Mutational analysis of a nanobody against an Arabidopsis Gnk2-homologous domain

The target was the Gnk2-homologous domain of putative cysteine-rich repeat secretory protein 27 from Arabidopsis thaliana: YLHHKCNNTEGKYSHGSAFEKYINLALRAIDSDNYLNGFAYIERGEDPNKVFVMYQCRGDSYGSKCKSCISAAISGLRRRCPKSKGAVIWYDQCLFEISTINS

The starting binder was a 119-residue nanobody: QVQLQESGGGLVQAGGSLRLSCAASGYTVSSGLMAWYRQAPGKEREFVAAINRAGLTDYADSVKGRFTISRDNAKNTVYLQMNSLKPEDTAVYYCAAIVRRGLRHTRYWGQGTQVTVSS

Computed backbone of the complex, before any changes:
Amino acid sequence: YLHHKCNNTEGKYSHGSAFEKYINLALRAIDSDNYLNGFAYIERGEDPNKVFVMYQCRGDSYGSKCKSCISAAISGLRRRCPKSKGAVIWYDQCLFEISTINS
Amino acid sequence: QVQLQESGGGLVQAGGSLRLSCAASGYTVSSGLMAWYRQAPGKEREFVAAINRAGLTDYADSVKGRFTISRDNAKNTVYLQMNSLKPEDTAVYYCAAIVRRGLRHTRYWGQGTQVTVSS
Repeated sequence: YLHHKCNNTEGKYSHGSAFEKYINLALRAIDSDNYLNGFAYIERGEDPNKVFVMYQCRGDSYGSKCKSCISAAISGLRRRCPKSKGAVIWYDQCLFEISTINS
Repeated sequence: QVQLQESGGGLVQAGGSLRLSCAASGYTVSSGLMAWYRQAPGKEREFVAAINRAGLTDYADSVKGRFTISRDNAKNTVYLQMNSLKPEDTAVYYCAAIVRRGLRHTRYWGQGTQVTVSS
């Protein structure tokens, strides 16, 4: 763990909300990722506020190394920024981000 | 203002290739996320490919191994190389800039370029 930021100005999502559903769909897509490219770009949901999720691993962290880092990052972000609509966390080997995307 | 102009679309035979270009102004393509989307008639727009600031790429499963996103920072342009084209790839292709605004993103669209793949 290195650092994190939470969006405290956009509010938090509620249990059972559409936003929570879309975050969970995005996290399931990450669980099925092979982590070989070291980057994932995932969006789920519909206007006006789509959920955008991404991860990035260091160039020397791929496959299981990247997956282990991202698993720790997801868990760490959810603990440090509970129900935040926007948050980012940095580990030595990777970063993980949840945000909204407007179009 | 962010402005994106796609070009390079056209009619091509199945198995053929096309290269799409997305020239940007008011935004530096190497500063953030750039992506390609496509929309077939009667369908919702779908993600095709993305490239991040670091140059790392991600692709939709339907195009992996056939399509390549790249960029030329000197020309401020993003490309989509489309090989082994299939009739199912027929769509309007849109370039997008995904611009970070704090801990959220705003997406800016180009006008689109038509790609038609004949059998």

The site was mainly a face of β-strands, with the target's hydrophobic Phe39, Tyr41, Phe52 and Ile101 alongside its acidic Glu10, Glu43 and Glu97. The nanobody met it with its three variable loops, CDR1 to CDR3, and part of its framework.

All structures and binding outcomes were computed, and none was measured. Numbering runs sequentially along each chain rather than following an antibody scheme, and residues not marked as the target's belong to the binder. Each candidate was built on and compared with the baseline, the best design up to that point.

The mutation p.Asp58Ala in CDR2 rendered the binder neither more nor less potent in the prediction. Aspartate had rested against target Phe39 and Ala40 and hydrogen-bonded to the backbone of target Tyr41. Alanine kept only the contact with target Phe39, while Thr57 gained a backbone hydrogen bond to target Asn37. The carboxylate appeared dispensable, and the starting design remained the baseline.

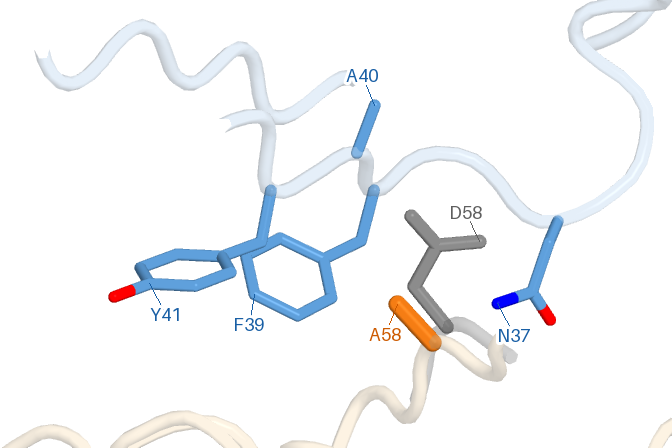
The p.Asp58Ala site, with the old side chain in gray, the new one in orange and target Asn37, Phe39, Ala40 and Tyr41 in blue. The close-ups each come from a single predicted structure, whose polar contacts are dashed; only those that persist from model to model count as bonds in the text.

Per the model, binding after p.Asp58Val moved neither up nor down, and the mutation was not kept. Valine, like alanine, touched target Phe39 and gave up the hydrogen bond. Its extra hydrophobic bulk found no further partner.

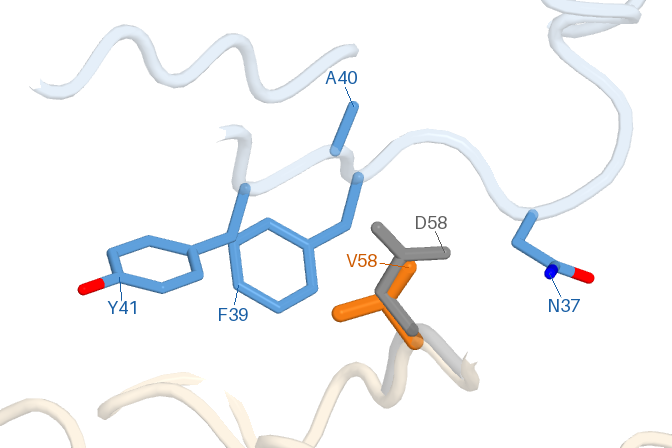
The p.Asp58Val site with target Asn37, Phe39, Ala40 and Tyr41.

The candidate bearing p.Leu56Asp in CDR2 and p.His105Phe in CDR3 was predicted to engage the target far less tightly than the baseline and was discarded. Leu56 had lain against target Phe39 and Gln56, while His105 had contacted target Phe52 and Ile101 and hydrogen-bonded to target Ser99. The new complex could not be modelled reliably. A charge beside an aromatic ring or the loss of histidine's polar atoms could have been responsible, but the two were not separated.

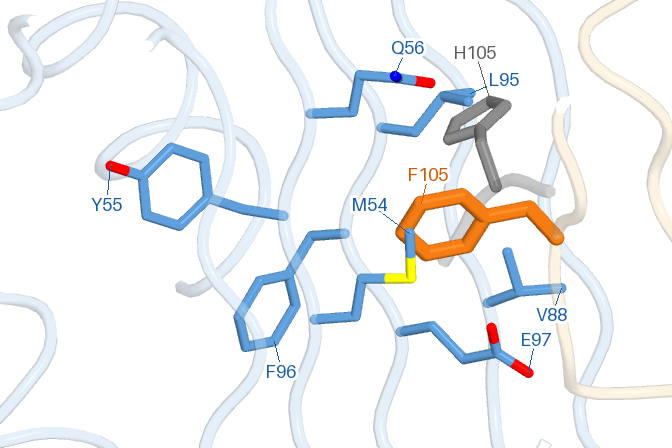
The p.His105Phe site with target Met54, Gln56, Val88 and Glu97, the previous binder overlaid on the new pose.

Under p.Arg107Tyr in CDR3, predicted affinity fell steeply, and the baseline stood. Arginine had formed a salt bridge with target Glu43, despite the nearby positive charge of target Lys50. It had also touched target Ile101 and Ser103 and paired its backbone with that of target Asn102. Tyrosine gave no dependable binding arrangement, plausibly because a neutral ring cannot replace the ion pair.

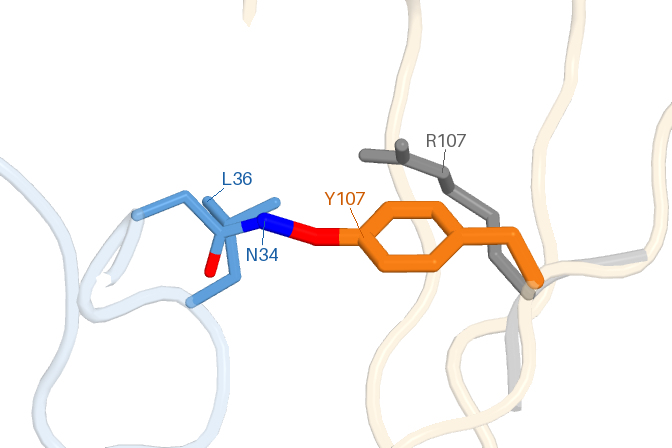
The p.Arg107Tyr site with target Asn34 and Leu36, the previous binder overlaid on the new pose.

The paired CDR3 mutations p.Ile98Phe and p.His105Arg weakened computed binding and were dropped. Phe98 kept isoleucine's contact with target Tyr41 but exchanged target Ile101 for Phe52. Arg105 gained a salt bridge to target Glu97 while losing target Ile101 and the hydrogen bond to target Ser99. Asp58 also lost its hydrogen bond. Poorer coverage of target Ile101 may have outweighed the new ion pair, although neither mutation could be blamed alone.

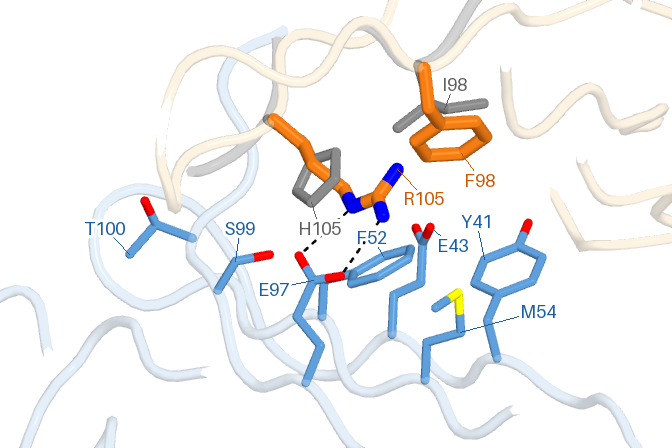
The p.Ile98Phe and p.His105Arg sites with target Tyr41, Phe52, Glu97 and Ser99.

The prediction for p.His105Trp was unchanged binding, so it was not adopted. The indole stayed against target Phe52 and hydrogen-bonded to target Glu97 instead of Ser99. It lost histidine's contact with target Ile101 and the backbone pairing with target Thr100, so gains and losses may have cancelled.

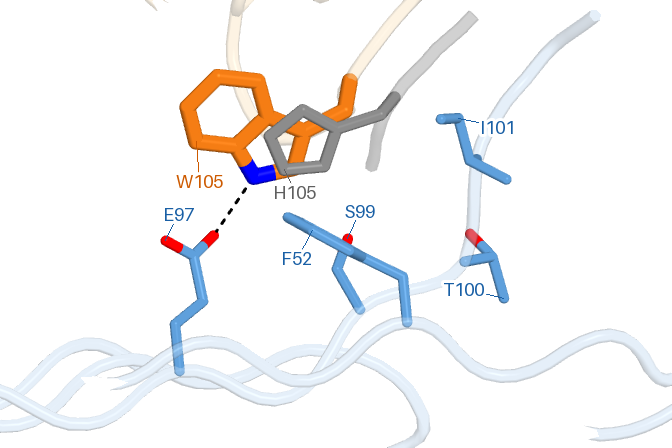
The p.His105Trp site with target Phe52, Glu97, Ser99 and Ile101.

The mutation p.Arg107Lys rendered the modelled binder less potent, and arginine was retained. Lysine preserved the salt bridge to target Glu43 and the contact with target Ile101, but no longer touched target Ser103. Packing was also lost between Tyr37 and target Glu43, and between Ile98 and target Ile101. Charge alone thus seemed insufficient, and arginine's longer reach and flat guanidinium group may have supported the surrounding contacts.

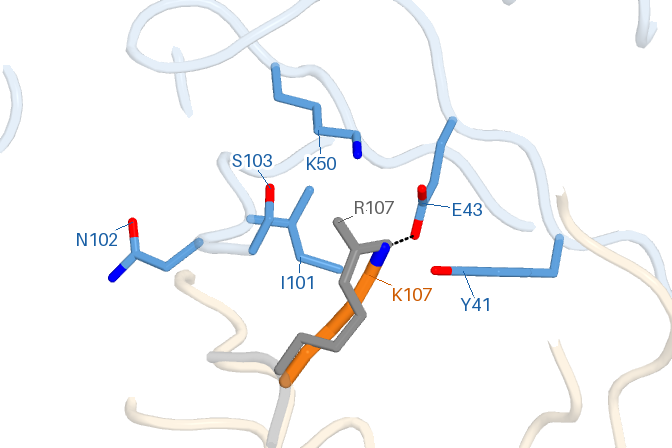
The p.Arg107Lys site with target Glu43, Lys50, Ile101 and Ser103.

Modelled binding after p.Leu103Thr in CDR3 stayed level with the baseline, which was kept. Leucine had spread over target Lys5, Cys6, Asn7 and Gly86. The smaller threonine reached only the latter two, but added a hydrogen bond to target Asn7 and a backbone hydrogen bond to target Ser99. Polar bonding apparently made up for reduced packing.

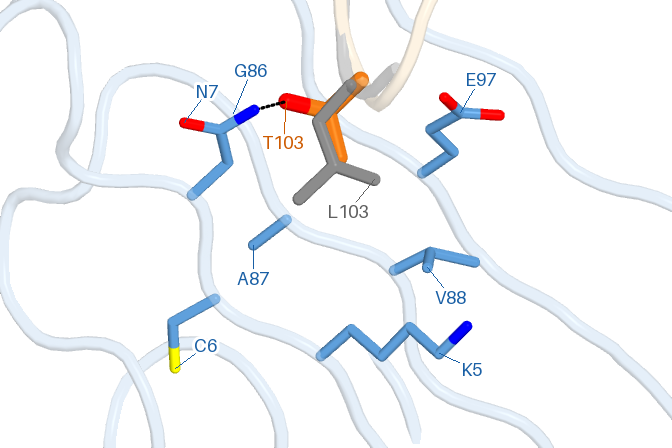
The p.Leu103Thr site with target Lys5, Cys6, Asn7 and Gly86.

The candidate bearing p.Asp58Ala and p.His105Tyr was predicted to engage the target more tightly and became the baseline. Ala58 again touched only target Phe39. Tyr105 hydrogen-bonded to target Glu97 and fitted against target Phe52, Glu97, Ser99 and Ile101, though histidine's hydrogen bonds to target Ser99 and Thr100 were lost. Because p.Asp58Ala alone had been neutral, tyrosine was the likelier source of the gain. Unlike tryptophan or arginine, it reached the target's acid without giving up target Ile101.

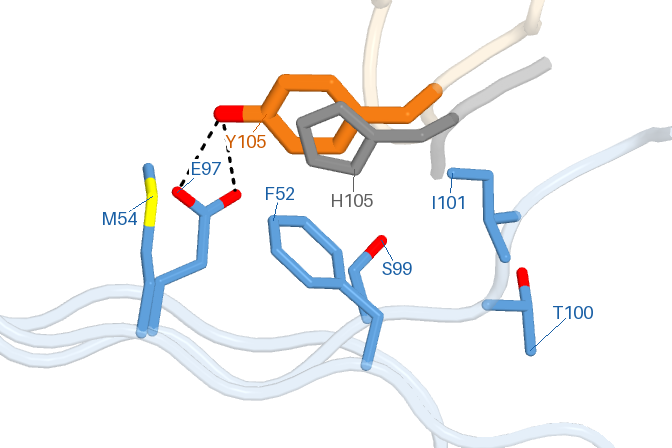
The p.His105Tyr site with target Phe52, Glu97, Ser99 and Ile101.

Under p.Thr28Ile in CDR1, predicted affinity did not move, and the mutation was left out. Neither side chain made lasting contact with the target. Shifts elsewhere, including Leu56 touching target Gly38 and Asp61 approaching the like-charged target Asp33, had no evident net effect.

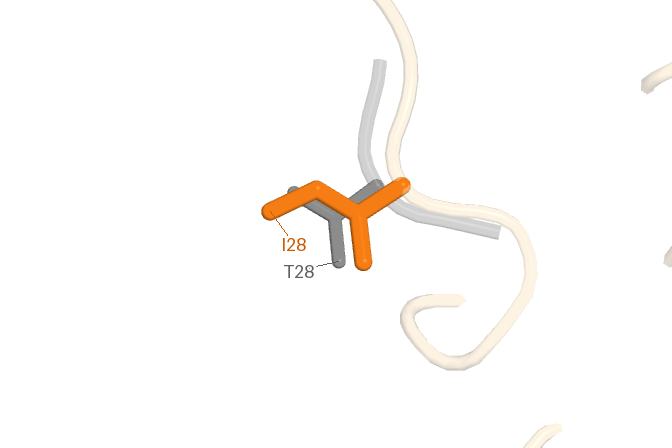
The p.Thr28Ile site, with no target residue near enough to draw.

The CDR3 mutation p.Leu103Arg left computed binding as it was and was not carried forward. Arginine touched target Asn7 and made a backbone hydrogen bond to it, as leucine did in this baseline. The neighbouring Arg104 lost its salt bridge to target Glu10, while Trp109 gained a hydrogen bond to the backbone of target Ser103. The added charge found no acidic partner.

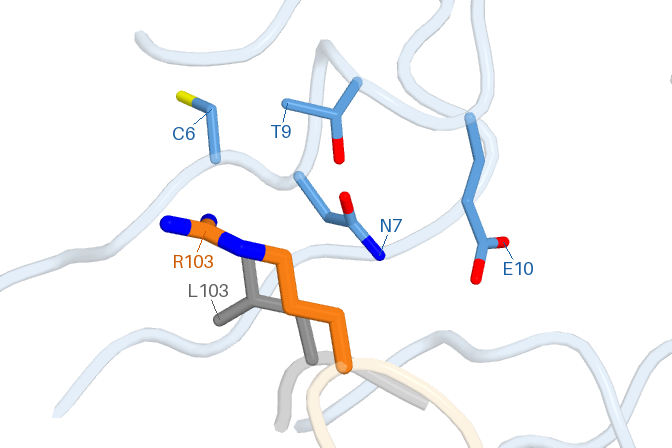
The p.Leu103Arg site with target Cys6, Asn7, Thr9 and Glu10.

The prediction for p.Arg107Ala was much weaker binding, and the candidate was rejected. The model found no convincing placement for the binder. A methyl group could not bridge to target Glu43 and offered little surface for target Ile101, which probably explained the loss.

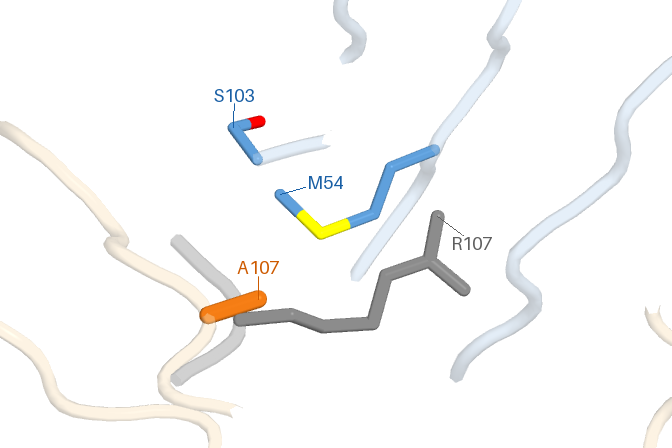
The p.Arg107Ala site with target Met54 and Ser103, the previous binder overlaid on the new pose.

The mutation p.Arg107Phe rendered the binder far less potent in the prediction and was also rejected. Its position on the target became uncertain, as with tyrosine and alanine. Hydrophobic bulk appeared to be no substitute for a positive charge facing target Glu43.

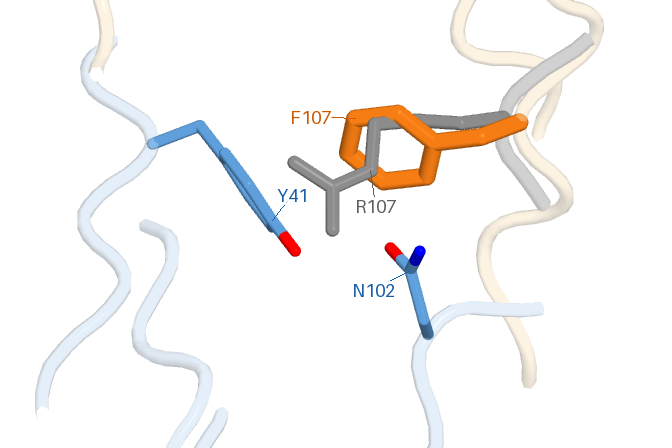
The p.Arg107Phe site with target Tyr41 and Asn102, the previous binder overlaid on the new pose.

Per the model, binding after p.Ile98Trp moved sharply downward, so isoleucine stayed. It had sat against target Tyr41, whereas tryptophan yielded no trustworthy complex. The large indole may have overfilled the space, a reading consistent with the weaker candidate that contained Phe98.

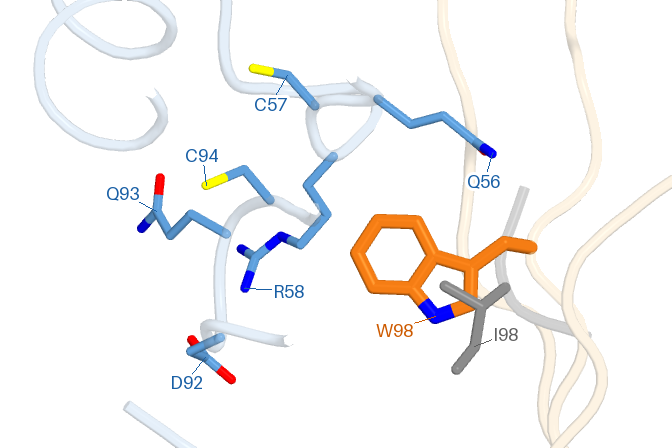
The p.Ile98Trp site with target Gln56, Arg58, Asp92 and Gln93, the previous binder overlaid on the new pose.

The candidate bearing p.Arg53Pro in CDR2 was predicted to engage the target more tightly and became the baseline. Neither residue held a stable contact with the target, so direct interactions did not explain the gain. Elsewhere, Leu33 gained contact with target Phe52 and Leu103 with target Cys6 and Gly86, while Arg104 lost a hydrogen bond to target Asn102. Proline restricts the backbone and may have steadied a favorable loop shape.

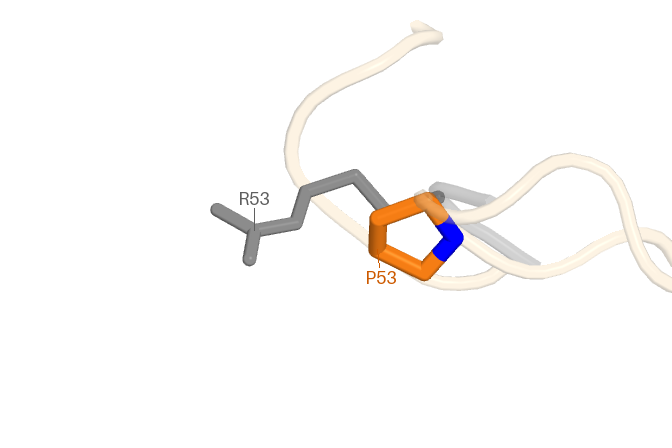
The p.Arg53Pro site, with no target residue near enough to draw.

Under p.Ala58Ser, predicted affinity moved downward, and alanine was retained. Serine kept the contact with target Phe39 and recovered aspartate's interactions with target Ala40 and the target Tyr41 backbone. However, Leu33 shifted from target Phe52 to Tyr41, and Leu103 lost target Lys5 and Cys6. Since aspartate had made the same hydrogen bond without penalty, the local contacts did not account for the decline, and the more distant shifts may have contributed.

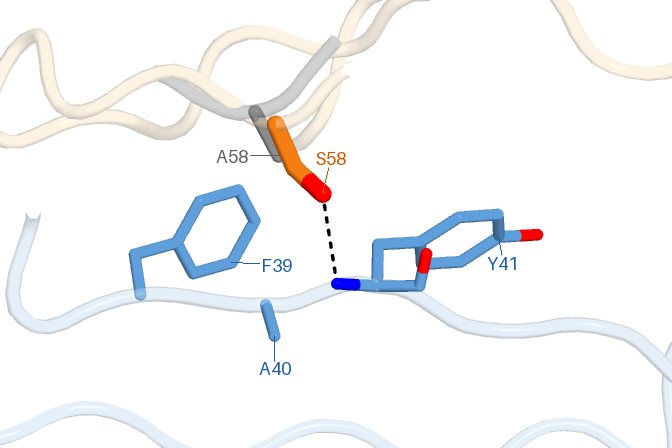
The p.Ala58Ser site with target Phe39, Ala40 and Tyr41.

The CDR2 mutation p.Thr57Ile left modelled binding about the same and was not kept. Both side chains only grazed target Asn37 and Phe39, so the added hydrophobic surface probably had little to bury against. Tyr105 gained contact with target Met54, and Leu33 again exchanged target Phe52 for Tyr41, here at no net cost.

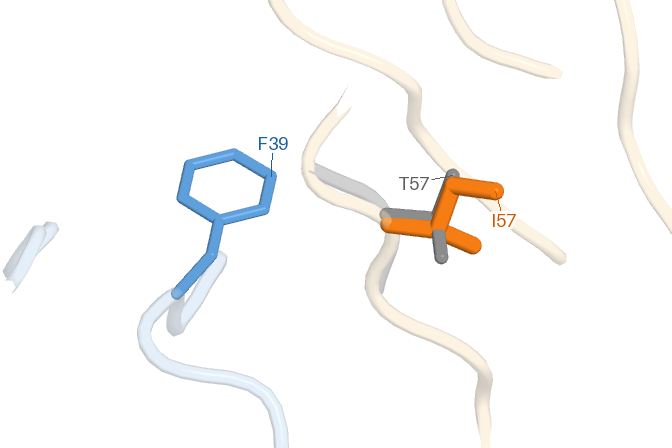
The p.Thr57Ile site with target Phe39.

The prediction for p.Gly102Asp in CDR3 was slightly stronger binding, and the mutation was adopted. Glycine had made no persistent contact, whereas Asp102 formed a backbone hydrogen bond to target Asn7. No salt bridge appeared, so the small benefit may have come from a less flexible, better-placed backbone rather than from the charge.

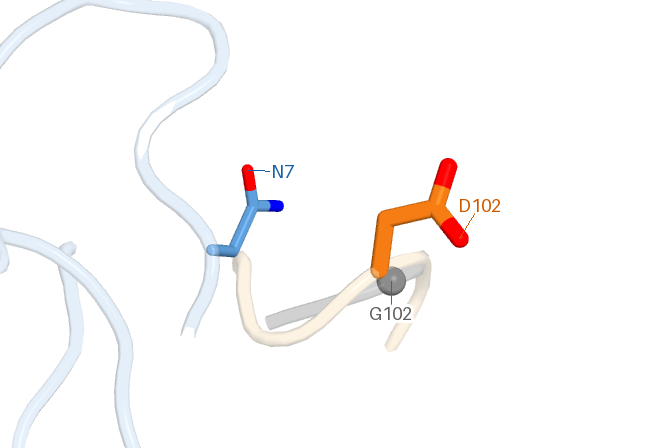
The p.Gly102Asp site with target Asn7.

The best design combined p.Arg53Pro, p.Asp58Ala, p.Gly102Asp and p.His105Tyr. It had a confidently modelled interface and was predicted to bind far better than the starting nanobody: QVQLQESGGGLVQAGGSLRLSCAASGYTVSSGLMAWYRQAPGKEREFVAAINPAGLTAYADSVKGRFTISRDNAKNTVYLQMNSLKPEDTAVYYCAAIVRRDLRYTRYWGQGTQVTVSS

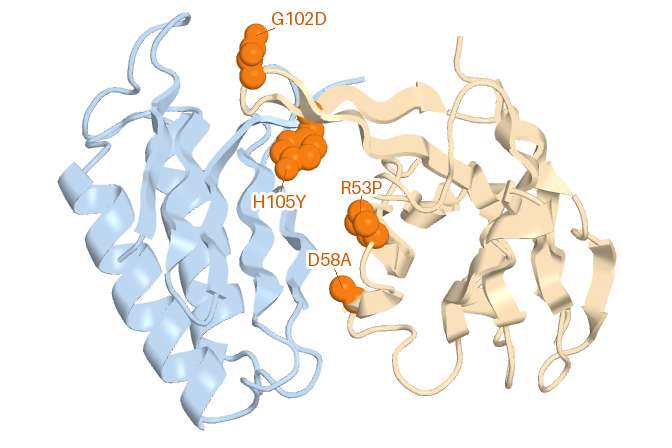
The final complex, with the target in pale blue, the binder in pale orange and the side chains that differ from the start as orange spheres.

Overall, the predictions favored a CDR3 that paired its backbone with target Thr100 and Asn102 and supplied partners for the target's acidic residues. The clearest preference was for arginine at binder position 107, opposite target Glu43. Tyrosine appeared best at 105, where it could lie against target Phe52 and Ile101 while hydrogen-bonding to target Glu97. Arg100 and Arg104 bridged to target Glu97 and Glu10, respectively, and Leu33, Tyr37, Phe47, Ala50, Asn52 and Leu56 covered the aromatic patch around target Phe39 and Tyr41, although none of these was mutated alone.

The predictions also favored proline at binder position 53 and, slightly, aspartate at 102, both possibly through loop shape. Alanine sufficed at 58, while positions 28, 57 and 103 tolerated the mutations tried without benefit. The changes disfavored were every tested replacement of Arg107, including lysine, tryptophan in place of Ile98, serine in place of Ala58, and the combinations of Asp56 with Phe105 and Phe98 with Arg105.